Biochemist: The target is an addiction module antidote protein from Vibrio: MKETIEKINQAIERCEHQELAYQVGKIAREKGMSHLADKTGLSRETLYRTLSRKGNPCLKTVLVVMNELGLKLSCDQSS

The starting antibody Fv, numbered sequentially along each chain, is: VH: QVQLVQSGAEVKKPGASVKVSCKASGYTFTRFPINWMRQAPGQGLEWMGWINKPLDAITYADKFQGRVTFTLDTSISTAYMELSRLRSDDTAVYYCARKGEGGTGQALLYWGQGTLVTVSS VL: DVVMTQSPLSLPVTLGQPASISCRSSQSLVDSDGDSLLHWYLQKPGQSPQLLIYLASKRFSGVPDRFSGSGSGTDFTLKISRVEAEDVGVYYCMQSLDTLSTFGQGTKLEIK

The two are predicted to dock like this:
Amino acid sequence: MKETIEKINQAIERCEHQELAYQVGKIAREKGMSHLADKTGLSRETLYRTLSRKGNPCLKTVLVVMNELGLKLSCDQSS
Amino acid sequence: QVQLVQSGAEVKKPGASVKVSCKASGYTFTRFPINWMRQAPGQGLEWMGWINKPLDAITYADKFQGRVTFTLDTSISTAYMELSRLRSDDTAVYYCARKGEGGTGQALLYWGQGTLVTVSS
Amino acid sequence: DVVMTQSPLSLPVTLGQPASISCRSSQSLVDSDGDSLLHWYLQKPGQSPQLLIYLASKRFSGVPDRFSGSGSGTDFTLKISRVEAEDVGVYYCMQSLDTLSTFGQGTKLEIK
């Protein structure tokens, strides 16, 4: 968990959207894809595909999924 | 009880537009996508697309891309389908539908009663 | 797009006899969890479609047990063990594997 969250933060910093999708997907698979399917209106198979290294989820999907997984996004001004 | 009630039949001329409404009740409207289908006389069901409020996302089937628009009015739990530049082959019964709960694999469980749109000169 | 092909398209049946409808998809409908995302509907004359079978083989609540679904992957079958007069209508298979849903052409069941 801590390692995966660190990789999520690195992907955000590096603008690596496919790595972000993949790492969020690892947590999603651990916590349950069926629950996320219910919350997003998407099928489980669509979620598996969009949260893979080949996925490009819409920003709303990323926000909804991360919120349901208990992950909080915040931003700080760079110095 | 989940219920979808559609607007009444419409007669249109070629080139016009039509807007069909689908009023939902019996569930939290913003928690589920609304799917749209149509069925030409004597023909099969054709999926037109969906509007997925949970993600604020819309998908149109390729055949309808550029002519159809899905919208919602969440204050009155109503979905709308607008089809523009109507042709005679757009004559069909139009349906809205909602999927069942998560255990149904996205099966379309709740259907509106259908809205006949007739396009004739 | 996933193409769904039904056969036969017209199915005249004698009351009390069995009926069988085939649905074939252009690609596997098995999701990553092993479920087949294939559903069967009946549209009775003048009515909206109603769900009969979901996930290939599960009868929806209130559907008589003379209806059964089978198959996995790309080949699916709906069976009616003994056709009754109320079974008249058009039967559709539908896939829901991804966002883009598609229906088979329909099978019109009639009493001959």

How does it sit?

Structural biologist: Every structure and outcome here is predicted, and none is measured. The Fv straddles the target's Gly41 to Ser43 loop and its flanking helices. VH covers the target's Thr40, Gly41, Leu42 and Val64, while VL faces its Arg44, Glu45 and Tyr48.

Biochemist: What does VL T99D do in CDR-L3?

Structural biologist: Thr99 only grazes target Leu42 and Thr46. Predicted binding is greatly improved, and this mutant becomes the running best. Aspartate lies against target Leu42 and hydrogen-bonds to Thr46 and to Ser43's backbone and side chain. Its carboxylate probably suits this cluster of donors.

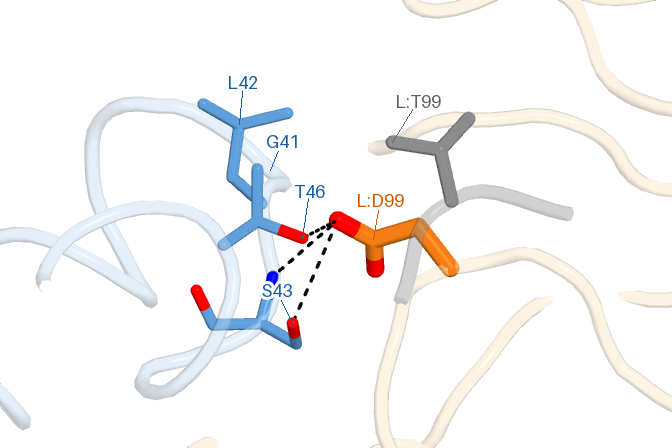
VL T99D, old side chain gray and new orange, with target Leu42, Ser43 and Thr46 in blue. Dashes in these pictures mark polar contacts in a single prediction; the text follows the consensus of the predictions, so the two can differ.

Biochemist: And VL D99F?

Structural biologist: This replaces the partner of target Ser43 and Thr46, and is predicted to be strongly deleterious. No reliable pose emerges, plausibly because the bulky ring cannot supply those hydrogen bonds.

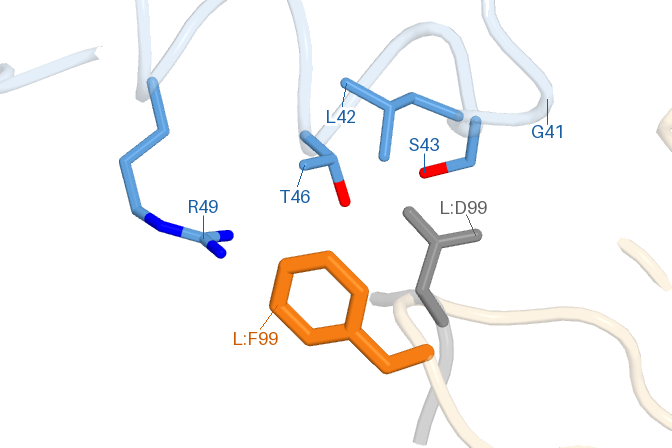
VL D99F beside target Leu42, Ser43 and Thr46.

Biochemist: What about VH P54L in CDR-H2?

Structural biologist: Pro54 rests on target Thr40. Predicted binding is reduced. Leucine adds contacts with target Val64 and Lys60, but VH Leu55 loses Thr40, suggesting disturbed packing next door.

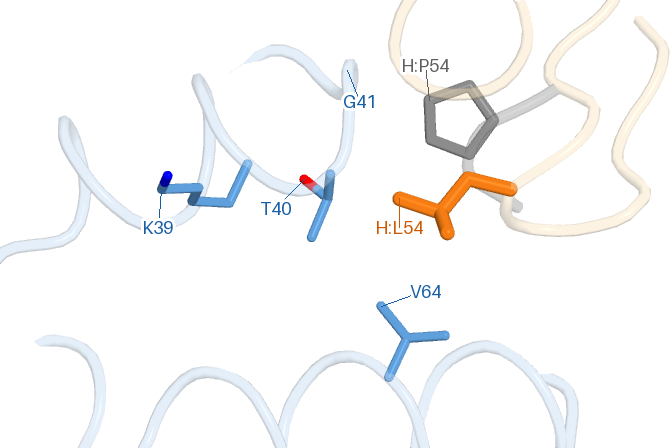
VH P54L with target Thr40 and Val64.

Biochemist: How does VL L97Y fare?

Structural biologist: Leu97 touches target Glu45, and its backbone hydrogen-bonds to Ser43. The substitution is predicted to be deleterious. Tyrosine keeps both contacts and adds a hydrogen bond to Glu45, so the contacts don't explain the loss.

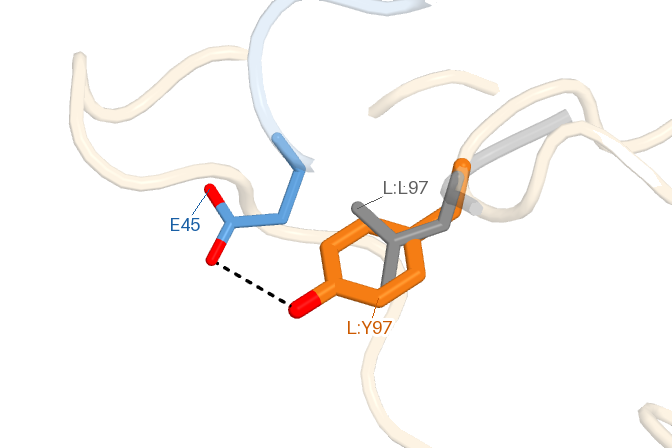
VL L97Y beside target Glu45.

Biochemist: Suppose VH R31N comes with VL D33T and L97N?

Structural biologist: VH Arg31 sits near target Lys39, VL Asp33 engages target Arg44 and Tyr48, and VL Leu97 meets target Ser43 and Glu45. Predicted binding is sharply reduced. Thr33 lacks the Arg44 salt bridge, Asn97 has no lasting contact, and Asn31 only brushes target Asp38. The VL losses may matter, but neither is isolated.

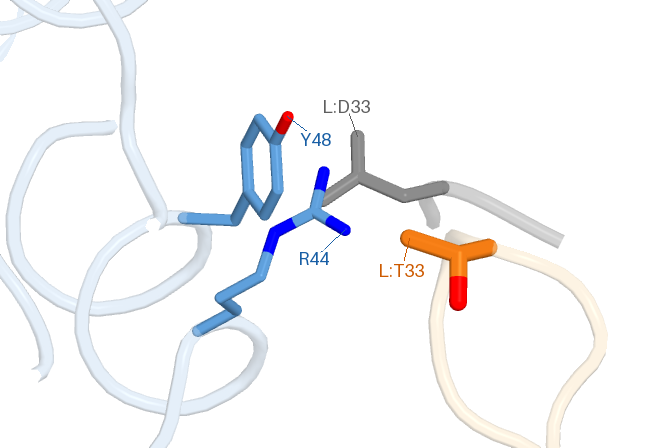
VL D33T with target Arg44 and Tyr48.

Biochemist: And VL S101L?

Structural biologist: Ser101, in CDR-L3, makes no consistent target contact. Leucine is predicted to be beneficial and joins VL Asp99 in the running best. It makes none either, so the contacts leave the gain unexplained.

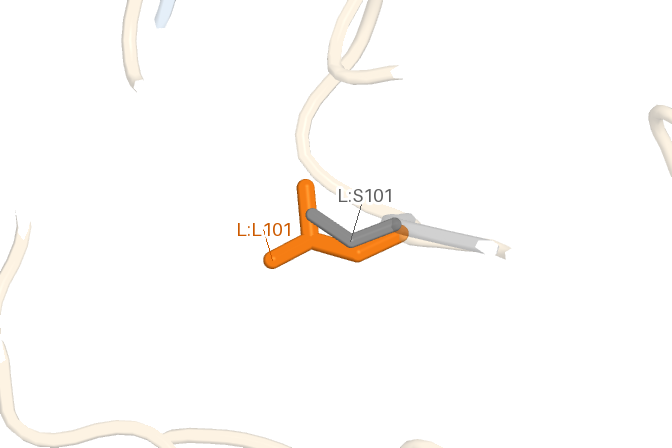
VL S101L, with no target residue near enough to draw.

Biochemist: What of VH P54L and G100A with VL S32R?

Structural biologist: VH Pro54 touches target Thr40, VH Gly100 has no regular partner, and VL Ser32 meets target Glu45 and Tyr48. Together the substitutions reduce predicted binding. VL Arg32 forms a salt bridge to Glu45, and VH Lys99 one to target Asp38, but neither VH Leu54 nor Leu55 touches Thr40. That loss may outweigh the bridges.

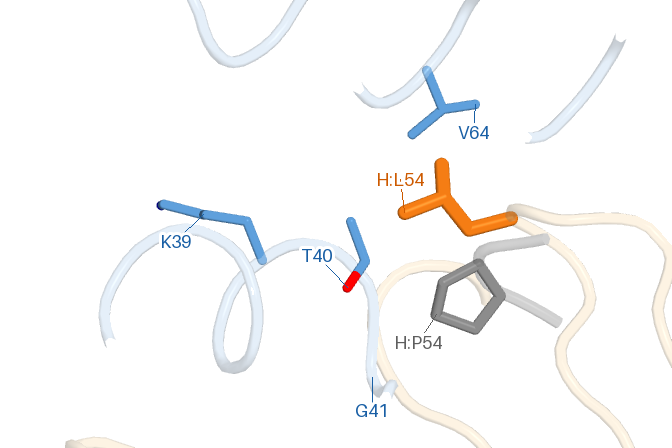
VH P54L near target Lys39, Thr40 and Val64.

Biochemist: How about VH P54I and A57M with VL D33E?

Structural biologist: VH Pro54 contacts target Thr40, VH Ala57 has no steady partner, and VL Asp33 holds target Arg44 and Tyr48. Predicted binding is improved, and all three enter the running best. Ile54 covers target Lys39 and Thr40, Met57 reaches target Leu42, and Glu33 keeps aspartate's contacts. The added packing may help, though no substitution earns the credit alone.

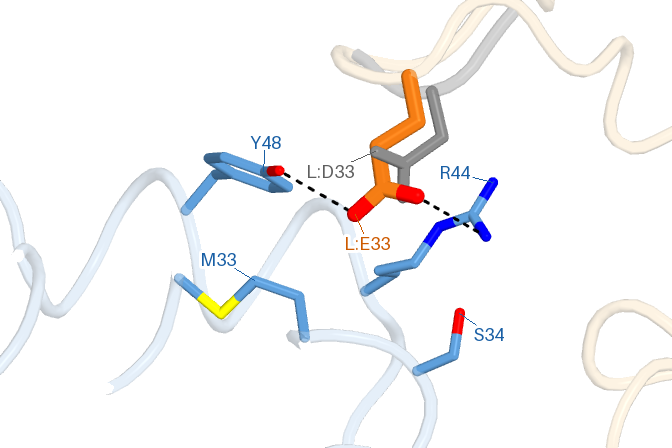
VL D33E with target Arg44 and Tyr48.

Biochemist: What does VH Q106Y do in CDR-H3?

Structural biologist: Gln106 hydrogen-bonds to target Leu42's backbone and touches Ser43. The mutant is predicted to be neutral, so glutamine stays. Tyrosine bonds to target Arg44 instead, perhaps an even trade.

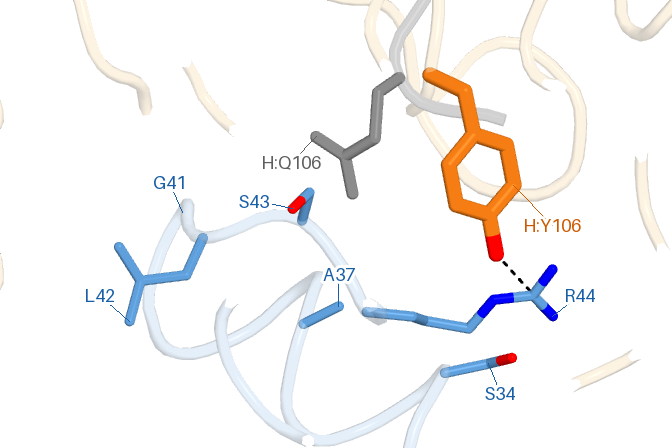
VH Q106Y with target Leu42, Ser43 and Arg44.

Biochemist: And VH L55N and G102E with VL D31Y?

Structural biologist: VH Leu55 nestles against target Thr40, Leu42 and Val64, the VH Gly102 backbone bonds to target Asp38, and VL Asp31 pairs with target Arg44. Predicted binding is greatly reduced, with no dependable pose. Losing both nonpolar packing and a salt bridge could account for it.

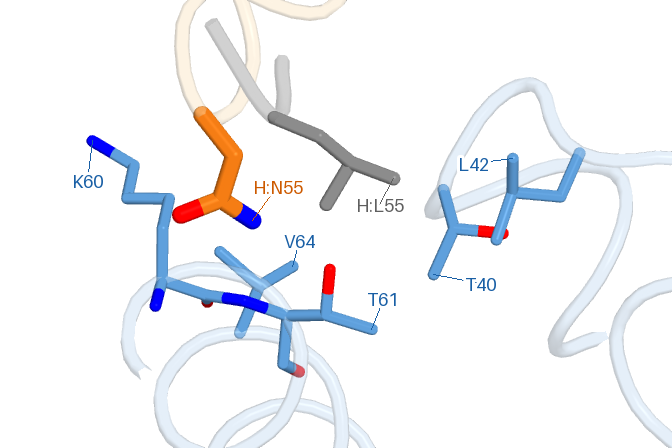
VH L55N laid onto the earlier design's pose, with target Thr40, Leu42 and Val64.

Biochemist: What if VH G102P accompanies VL D31N and L97V?

Structural biologist: The old residues bond to target Asp38, Arg44 and Ser43, respectively. This mutant is predicted to be strongly deleterious. Pro102 touches Asp38 without the hydrogen bond, Asn31 loses the salt bridge, and Val97 scarcely reaches Ser43. CDR-L1 also loses packing against target Tyr48, so the damage may be cumulative.

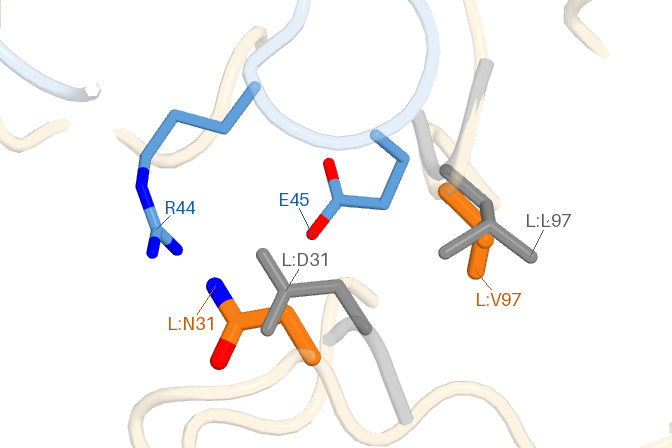
VL D31N and L97V with target Arg44 and Glu45.

Biochemist: Does VH I54L matter?

Structural biologist: Ile54 lies against target Lys39 and Thr40. With leucine, predicted binding is reduced. It trades Lys39 for target Val64, and polar contacts gained elsewhere apparently don't compensate. Since the two are isomers, shape probably matters here.

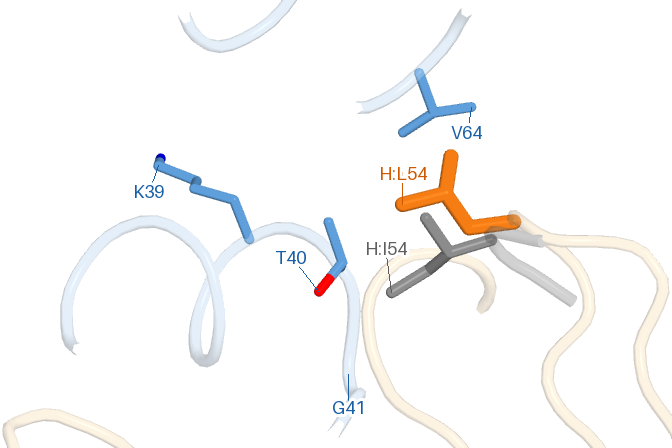
VH I54L with target Lys39, Thr40 and Val64.

Biochemist: And VH L55D?

Structural biologist: Leu55 covers target Thr40, Leu42 and Val64. Aspartate is predicted to be severely deleterious, and the pose becomes uncertain. Burying a charge against this largely nonpolar patch is probably costly.

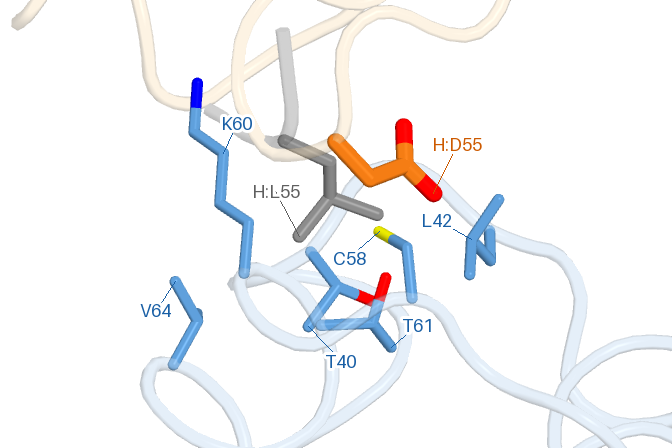
VH L55D with target Thr40, Leu42 and Val64.

Biochemist: What happens with VL E33K?

Structural biologist: Glu33 forms a salt bridge with target Arg44 and a hydrogen bond with Tyr48. Predicted binding is reduced. Lysine loses both and puts a positive charge beside Arg44, which likely repels it.

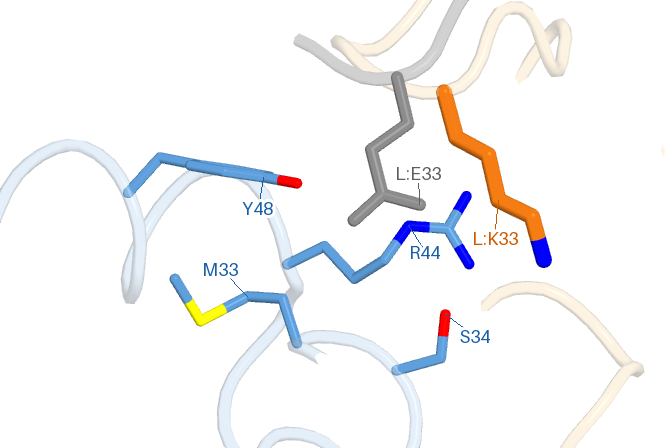
VL E33K with target Arg44 and Tyr48.

Biochemist: How about VH I54L with VL S32R and E33D?

Structural biologist: VH Ile54 touches target Lys39 and Thr40, while VL Ser32 and Glu33 bond to target Glu45 and Arg44, respectively. The combination is predicted to be deleterious. Arg32 gains a salt bridge and Asp33 keeps one, but Leu54 again leaves Lys39. Leucine is unfavorable alone, so it may suffice to explain this.

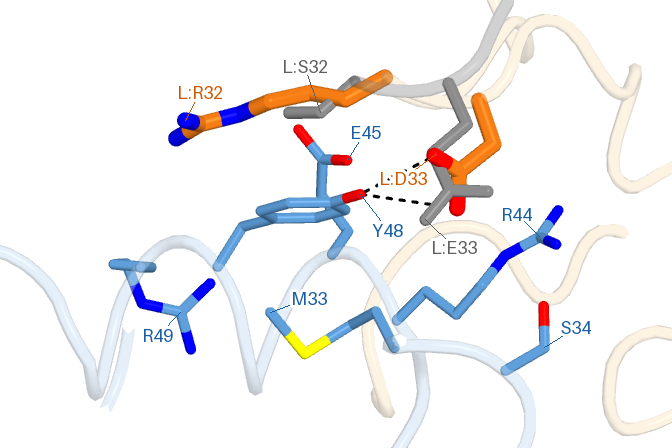
VL E33D and S32R with target Arg44, Glu45 and Tyr48.

Biochemist: And VH Q106H?

Structural biologist: Gln106 contacts target Leu42 and Ser43. Predicted binding is essentially unchanged, and the running best stands. Histidine hydrogen-bonds to the backbone of both, probably filling glutamine's role.

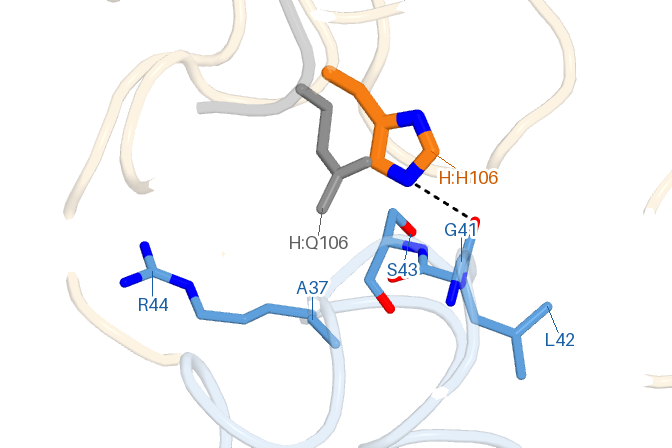
VH Q106H with target Leu42 and Ser43.

Biochemist: What about VH G102H?

Structural biologist: Gly102 bonds through its backbone to target Asp38. Histidine is predicted to be neutral and isn't kept. It retains that bond, adds another and touches target Ser34, though these extra contacts seem to be worth little.

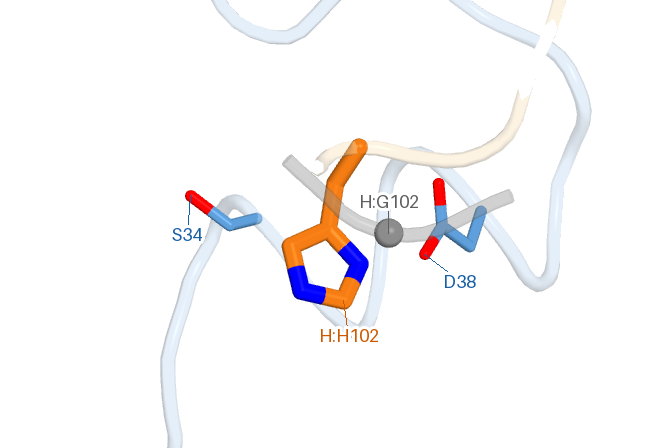
VH G102H with target Ser34 and Asp38.

Biochemist: Which design ranks highest overall?

Structural biologist: The one carrying VH P54I and A57M with VL D33E, T99D and S101L: VH: QVQLVQSGAEVKKPGASVKVSCKASGYTFTRFPINWMRQAPGQGLEWMGWINKILDMITYADKFQGRVTFTLDTSISTAYMELSRLRSDDTAVYYCARKGEGGTGQALLYWGQGTLVTVSS VL: DVVMTQSPLSLPVTLGQPASISCRSSQSLVDSEGDSLLHWYLQKPGQSPQLLIYLASKRFSGVPDRFSGSGSGTDFTLKISRVEAEDVGVYYCMQSLDDLLTFGQGTKLEIK

Its predicted binding is greatly improved over the start, and its interface is modelled with confidence.

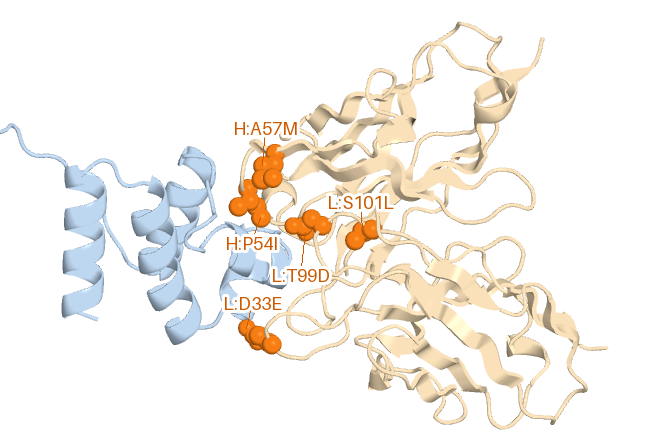
The whole final complex, target pale blue and binder pale orange, with side chains that differ from the start as orange spheres.

Biochemist: So what does this target want?

Structural biologist: The predictions favor aspartate at VL 99, accepting hydrogen bonds from target Ser43 and Thr46, and acidic residues at VL 31, 33 and 35 around target Arg44, although position 35 is never varied. They favor leucine at VL 97 and, for unclear reasons, at VL 101.

In VH, they favor nonpolar cover over the target's Thr40, Leu42 and Val64, supplied by the binder's Leu55 and Ile54, possibly helped by Met57. VH 102 tolerates histidine, and VH 106 histidine or tyrosine, without gain. They argue against leucine at VH 54, aspartate at VH 55, lysine at VL 33, tyrosine at VL 97 and phenylalanine at VL 99.